Mutating a nanobody against Rubritalea adenylate kinase

The target is adenylate kinase from Rubritalea: MHRIVLLGPPASGKGTQSDRISSLLNIPHLSTGNILRKEVENGSPIGLEAQKYLDRGAYVPDELILSMVQAWLSERPEGWLLDGFPRTKAQAEALQNLPGVDKPTLVLGLEVPKEALISRMEGRRECSGCGKTVSITEGQKEICADCGGDLVKRSDDVIDSFKVRYQNYEELTLPLFDFYQEKGILVRIDGTQSPDAVFDQIKQHLVSEQVHGEA

The starting nanobody, numbered sequentially rather than by an antibody scheme, is: QVQLVESGGGLVQPGGSLRLSCAASGRTSDLRRIQMMAWFRQAPGQGLEAVATILFLVGAAYYADSVKGRFTISRDNSKNTLYLQMNSLRAEDTAVYYCAAVRNVLYEYDYWGQGTLVTVSS

A model of the two together, with the target as the first chain:
Amino acid sequence: MHRIVLLGPPASGKGTQSDRISSLLNIPHLSTGNILRKEVENGSPIGLEAQKYLDRGAYVPDELILSMVQAWLSERPEGWLLDGFPRTKAQAEALQNLPGVDKPTLVLGLEVPKEALISRMEGRRECSGCGKTVSITEGQKEICADCGGDLVKRSDDVIDSFKVRYQNYEELTLPLFDFYQEKGILVRIDGTQSPDAVFDQIKQHLVSEQVHGEA
Amino acid sequence: QVQLVESGGGLVQPGGSLRLSCAASGRTSDLRRIQMMAWFRQAPGQGLEAVATILFLVGAAYYADSVKGRFTISRDNSKNTLYLQMNSLRAEDTAVYYCAAVRNVLYEYDYWGQGTLVTVSS
């Protein structure tokens, strides 16, 4: 029985690992942003309430988010993977006491230094001609080897936006590493490795945690 | 296997007040699974309108703009009863009012009452 929380900073590749874990274990994956958008589109009870906040550019209140998470998790006794929730200590504490929902059994914390994330973003380019994503280093030509188009920075790789998102992560979410370490369910993952190596390290802990966490 | 029964409807003059009740009954395990309840209304020739909603997890209440400040949704957990206090009633509030409940807020409402008629007329 796997009930997994995945923690990690912005731009860490957390979503890719979430998809791979979900596929490996055949467990559903909750992305709170995707569920919220889906419920708004469907006009569900919770979606209608959330839409009022989105229409005026406000953050959706935690009680609506918690109700969505509760509803989603309560229907999945076979296990689940959470990505993007909890993001704060208050949310983590609420998750530990959520009615009708069993507690997380494993928390995977991706560790990537801020400088490494910045370096990844600084080297990323997109070809203006063919749309290909490439990585370049200082001094390399900014011309696509495939089509000859200019290589440009992606619009979502803006360093200032990242610094705000990282500051929020550092202040609100990073403390959850200690919270879950105290509960004995945190596993720290070296996120500086290649995506395949990160996943291999995660797999090692999934076998071990299944033996210990189900006892 | 939840049954909802509304009461408290009737004829009232503009500016008056009414209090609607919705008694929920059924197996205790089914009642404890309810995550949200709401009041809906349907005026003649109109579709259903969500009027007021209450989330059970933390007791938060939400209202349609047309009734905000005039209507109050509340719940008595010990009696499994939902209330709608309606003040400063207007002719536009004339409708059949339905109580509804959902076990999982990501799905449509599972349980509906039969409705109670509120008529606001001088």

All structures and binding effects described here are inferred by computation, not measured.

What happens when the nanobody receives M36S in CDR1 and Y109P in CDR3?

Prediction: The pair is computed to be strongly unfavorable. Both original side chains rest against target P45, and the mutant cannot be placed reliably on the target. Smaller residues may leave that proline ring uncovered, and a new proline could also distort CDR3.

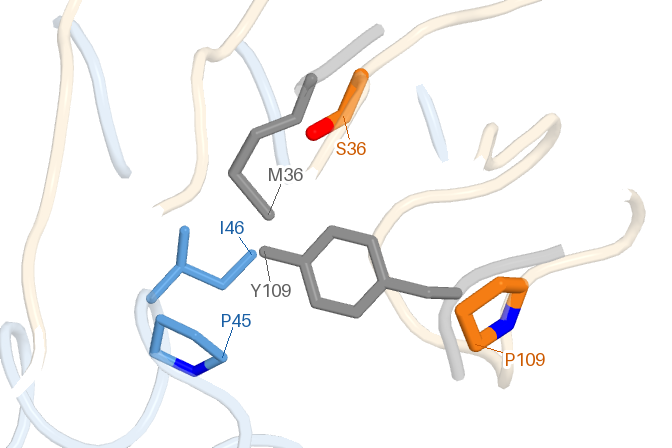
M36S and Y109P near target P45 and I46, with old side chains gray, new ones orange and target residues blue. Each close-up shows one of several predicted models, with close polar atoms joined by dashes; a bond that most other predictions lack is treated as absent in the text.

How does CDR2 respond to L55N with L57D?

Prediction: The calculation heavily disfavors this mutant. Binder L55 lies against target E63 and L64, and binder L57 against target L66, L98 and P99. No dependable binding mode emerges after the change, plausibly because polar and charged groups suit this leucine-rich surface poorly.

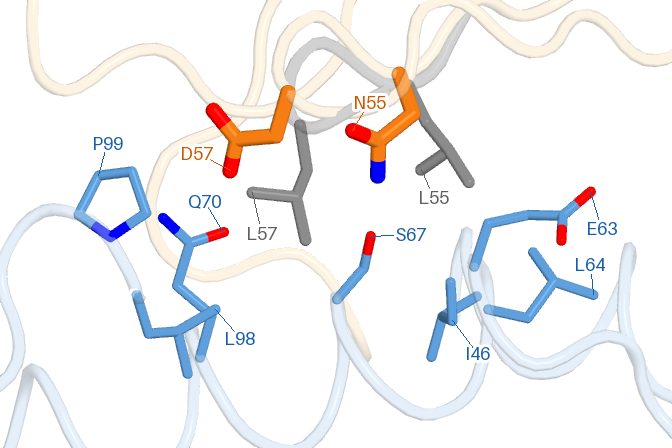
L55N and L57D, overlaid on the earlier pose, near target E63, L64, L98 and P99.

What about Q35M together with Y109H?

Prediction: The predicted effect is negative. Binder Q35, in CDR1, originally touches target A71, while binder Y109 covers target P45. The mutant's position is uncertain, so its contacts cannot explain the loss.

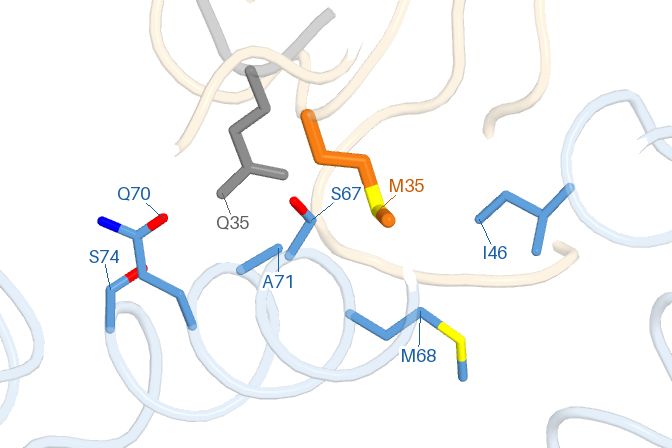
Q35M beside target I46, Q70 and A71.

How does T53N fare alongside Y109M?

Prediction: This combination is predicted to be very damaging. Binder T53, in CDR2, only grazes target E49, and methionine removes the aromatic ring that meets target P45. No convincing complex results, and either mutation could be responsible.

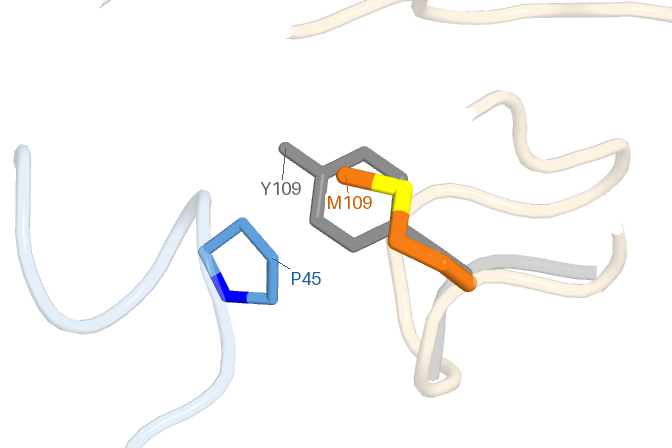
Y109M next to target P45.

What follows from Q35R in CDR1 and V105L in CDR3?

Prediction: The calculation strongly disfavors the pair. Binder Q35 meets target A71, and binder V105 meets target I46 and S67. The mutant has no trustworthy placement. Arginine's charge may be awkward beside this largely nonpolar patch, though its effect is not isolated.

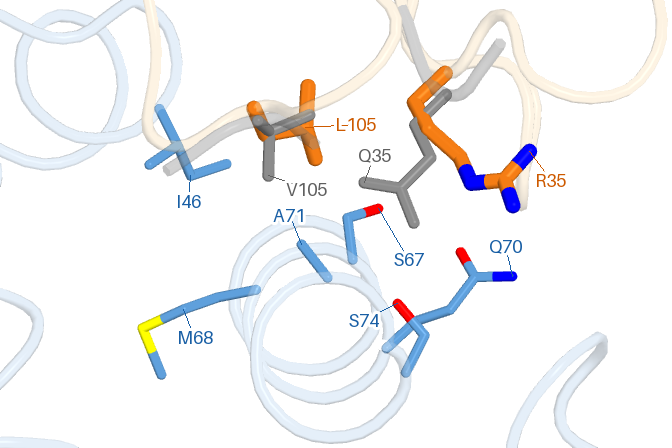
V105L and Q35R among target I46, S67, M68 and A71.

And if the mutations are Q35E and F56Y?

Prediction: The predicted effect is sharply negative. Binder F56, in CDR2, has no lasting target contact, and the mutant's orientation is unresolved. Glutamate would put a charge against target A71 on an already acidic face, which may be the costlier change.

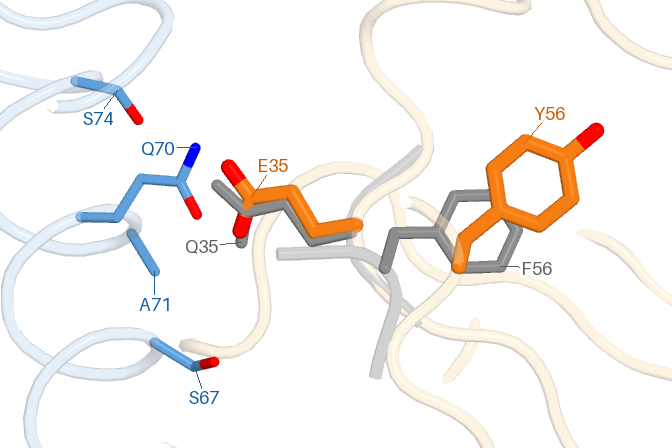
Q35E and F56Y, overlaid on the earlier pose, near target S67, Q70, A71 and S74.

What do the neighboring CDR3 mutations E108K and Y109P do?

Prediction: Together they are computed to be unfavorable. Binder E108 has no steady partner to lose, whereas Y109 leans on target P45. That makes the proline the likelier cause, although the modelled complex is too uncertain to confirm it.

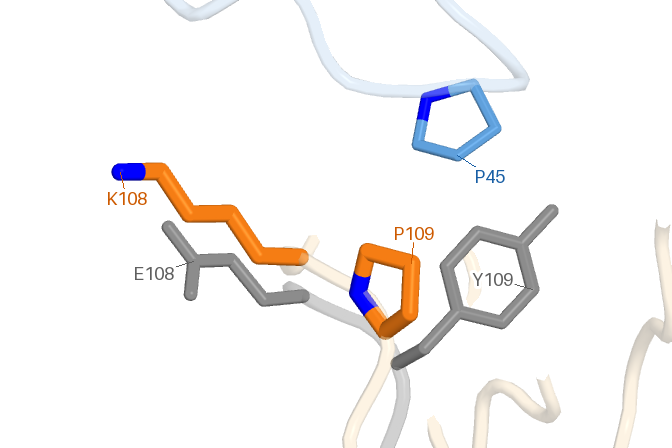
Y109P and E108K with target P45.

How do Y62H in CDR2 and L106Q in CDR3 fare?

Prediction: They are predicted to be damaging. Binder Y62 touches target E49, Y53 and L64 and hydrogen-bonds to target E63. Binder L106 nestles among target I35, E39, M68, A71 and W72. The mutant finds no reliable fit, perhaps because more polar side chains give up hydrophobic packing at both sites.

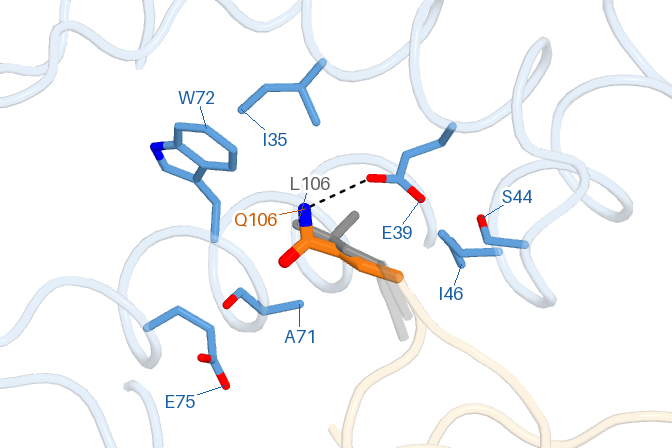
L106Q among target I35, E39, A71 and W72.

What is the effect of Y107K with Y109F, both in CDR3?

Prediction: The calculation favors this mutant, which replaces the starting design as the current lead. Where binder Y107 simply rests against target E75, lysine forms a salt bridge. Binder F109 still covers target P45, suggesting that the tyrosine hydroxyl is dispensable. The charge pairing is a plausible source of the gain, but the mutations are not tested separately.

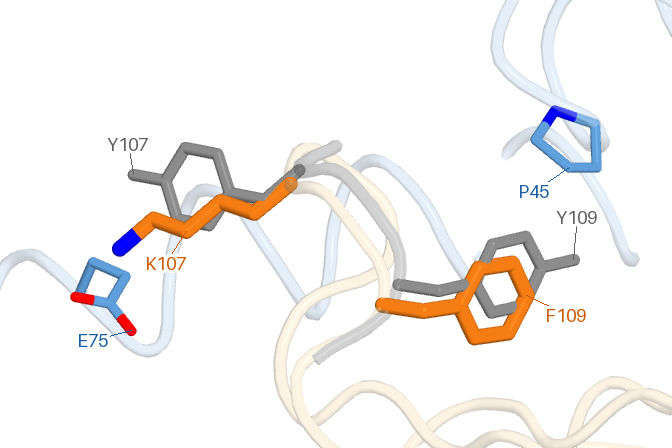
Y107K and Y109F with target E75 and P45.

How does the current lead respond to Q35V, N104D and L106I?

Prediction: The trio is computed to be highly unfavorable. Binder Q35, N104 and L106 all meet target A71 in the lead, with N104 hydrogen-bonding to its backbone. The mutant cannot be positioned with confidence. Aspartate's side chain cannot donate that bond, and valine and isoleucine, which branch near the backbone, may fit poorly against the helix.

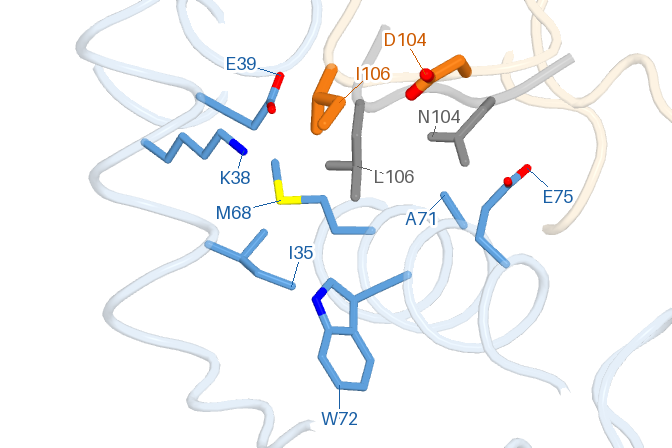
L106I and N104D, overlaid on the earlier pose, near target I35, A71, W72 and E75.

What about R33F in CDR1 with V58A in CDR2?

Prediction: The pair is predicted to be tolerated, with essentially no change, so the current lead stays. Neither residue at binder position 33 engages the target steadily. Alanine at 58 loses most of valine's contact with target E63, while binder Q35 gains a hydrogen bond to target Q70. These small changes may offset each other.

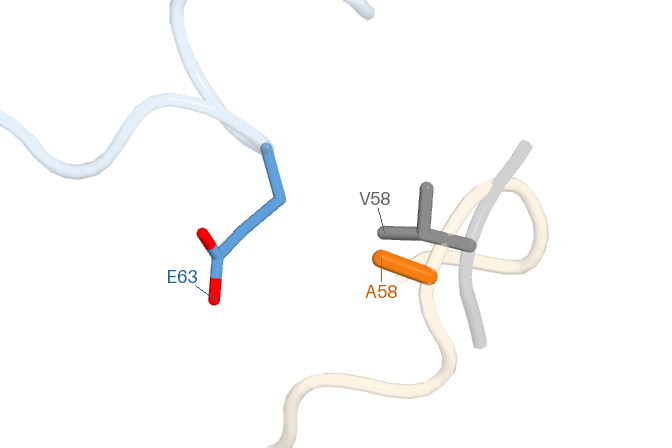
V58A beside target E63.

What happens when V105L and E108K are combined in CDR3?

Prediction: The predicted effect is positive, and this mutant becomes the current lead. Binder L105 keeps valine's contacts with target I46 and S67 and also reaches target M68 and A71, while binder L106 lets go of M68. Binder K108 has no steady partner, but elsewhere binder D65 gains a salt bridge to target K52. Fuller packing and less negative charge may both help. Each mutation appeared earlier in a disfavored pair, so a pair's result need not hold for its members.

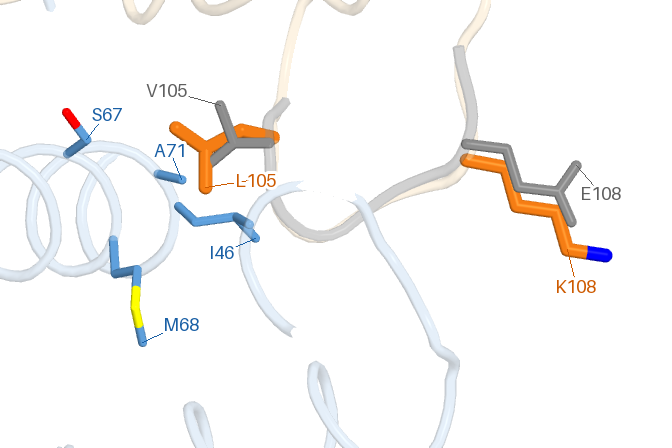
V105L and E108K with target I46, S67, M68 and A71.

How do Q35Y, F56L and R103K, one in each CDR, play out?

Prediction: They are predicted to be advantageous, and all are carried into the current lead. Binder Y35 retains the contact with target A71 and extends to target I46. Position 56 still has no steady contact, and binder K103 brushes target E75, where arginine had no stable partner.

The nanobody also shifts. Its M36 gains contact with target P45, and its L55 with target E63 and S67. Target K52 loses both its salt bridge to binder D65 and its closeness to the like-charged binder K68, and binder N104 loses its hydrogen bond to the target A71 backbone. Tyrosine's broad ring may suit the nonpolar patch, but the credit cannot be assigned to one mutation.

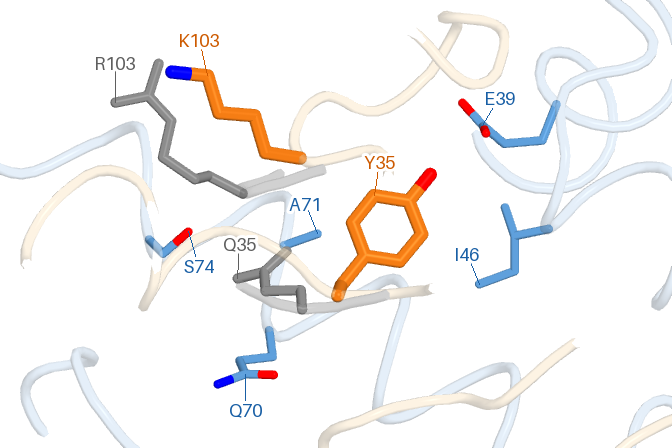
Q35Y and R103K near target E39, I46, Q70 and A71.

What comes of M36F in CDR1 with N104T and F109P in CDR3?

Prediction: This mutant is strongly disfavored by the calculation. Binder M36 touches target P45 and I46, but phenylalanine keeps only I46. Binder positions 109 and 102 also lose P45, and position 104 loses its faint contact with target E75. Binder Y35 trades target I46 for Q70 and S74. Although binder F40 now reaches P45, disrupted packing around that proline is a likely cause.

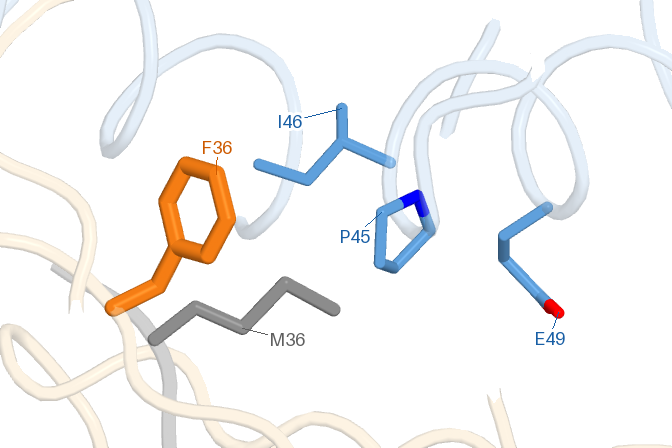
M36F beside target P45, I46 and E49.

What do R33Y, L106I and F109W do to the current lead?

Prediction: They are computed to be very unfavorable. Binder R33 has a salt bridge to target E75 in this lead, which tyrosine replaces with plain contact. Isoleucine at 106 keeps target K38 and E39, including a backbone hydrogen bond to E39, but exchanges target I35 for the polar N42. Binder W109, like phenylalanine, covers target P45. The lost charge pair and hydrophobic contact may explain the drop.

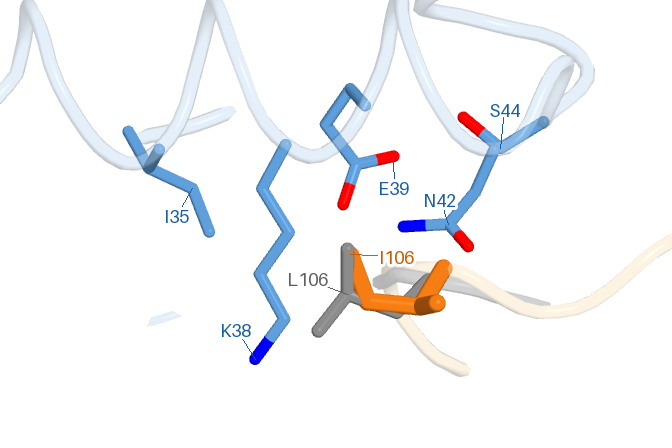
L106I among target I35, K38, E39 and N42.

The best design overall carries Q35Y, F56L, R103K, V105L, Y107K, E108K and Y109F: QVQLVESGGGLVQPGGSLRLSCAASGRTSDLRRIYMMAWFRQAPGQGLEAVATILLLVGAAYYADSVKGRFTISRDNSKNTLYLQMNSLRAEDTAVYYCAAVKNLLKKFDYWGQGTLVTVSS

The calculation favors it greatly over the start, with moderate confidence in its interface.

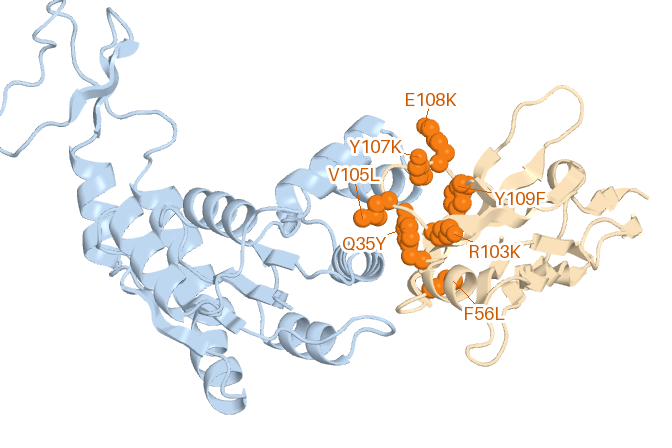
The final complex, with the target pale blue, the binder pale orange and side chains that differ from the start as orange spheres.

For this target, the predictions favor nonpolar packing against a mostly helical surface. Binder Y35 and L105 supply an aromatic ring and a leucine around target A71, with Y35 reaching target I46 and L105 reaching target M68 and W72. Binder L106 meets target I35, K38 and E39, while binder M36, V102 and F109 surround target P45. In CDR2, leucines at 55 and 57 and tyrosine at 62 cover the patch containing target L64, L66 and L98.

The favored designs also place positive side chains around this core. Binder R33 pairs with target E75, taking a role held earlier by binder K107, and binder K108 hydrogen-bonds to the backbone of target N42 and G43.

Although every mutation is judged in combination, the predictions argue against charge at binder position 35, polar replacements for the CDR2 leucines, exchanging M36 or L106, proline at 109, and removing R33 once it pairs with target E75.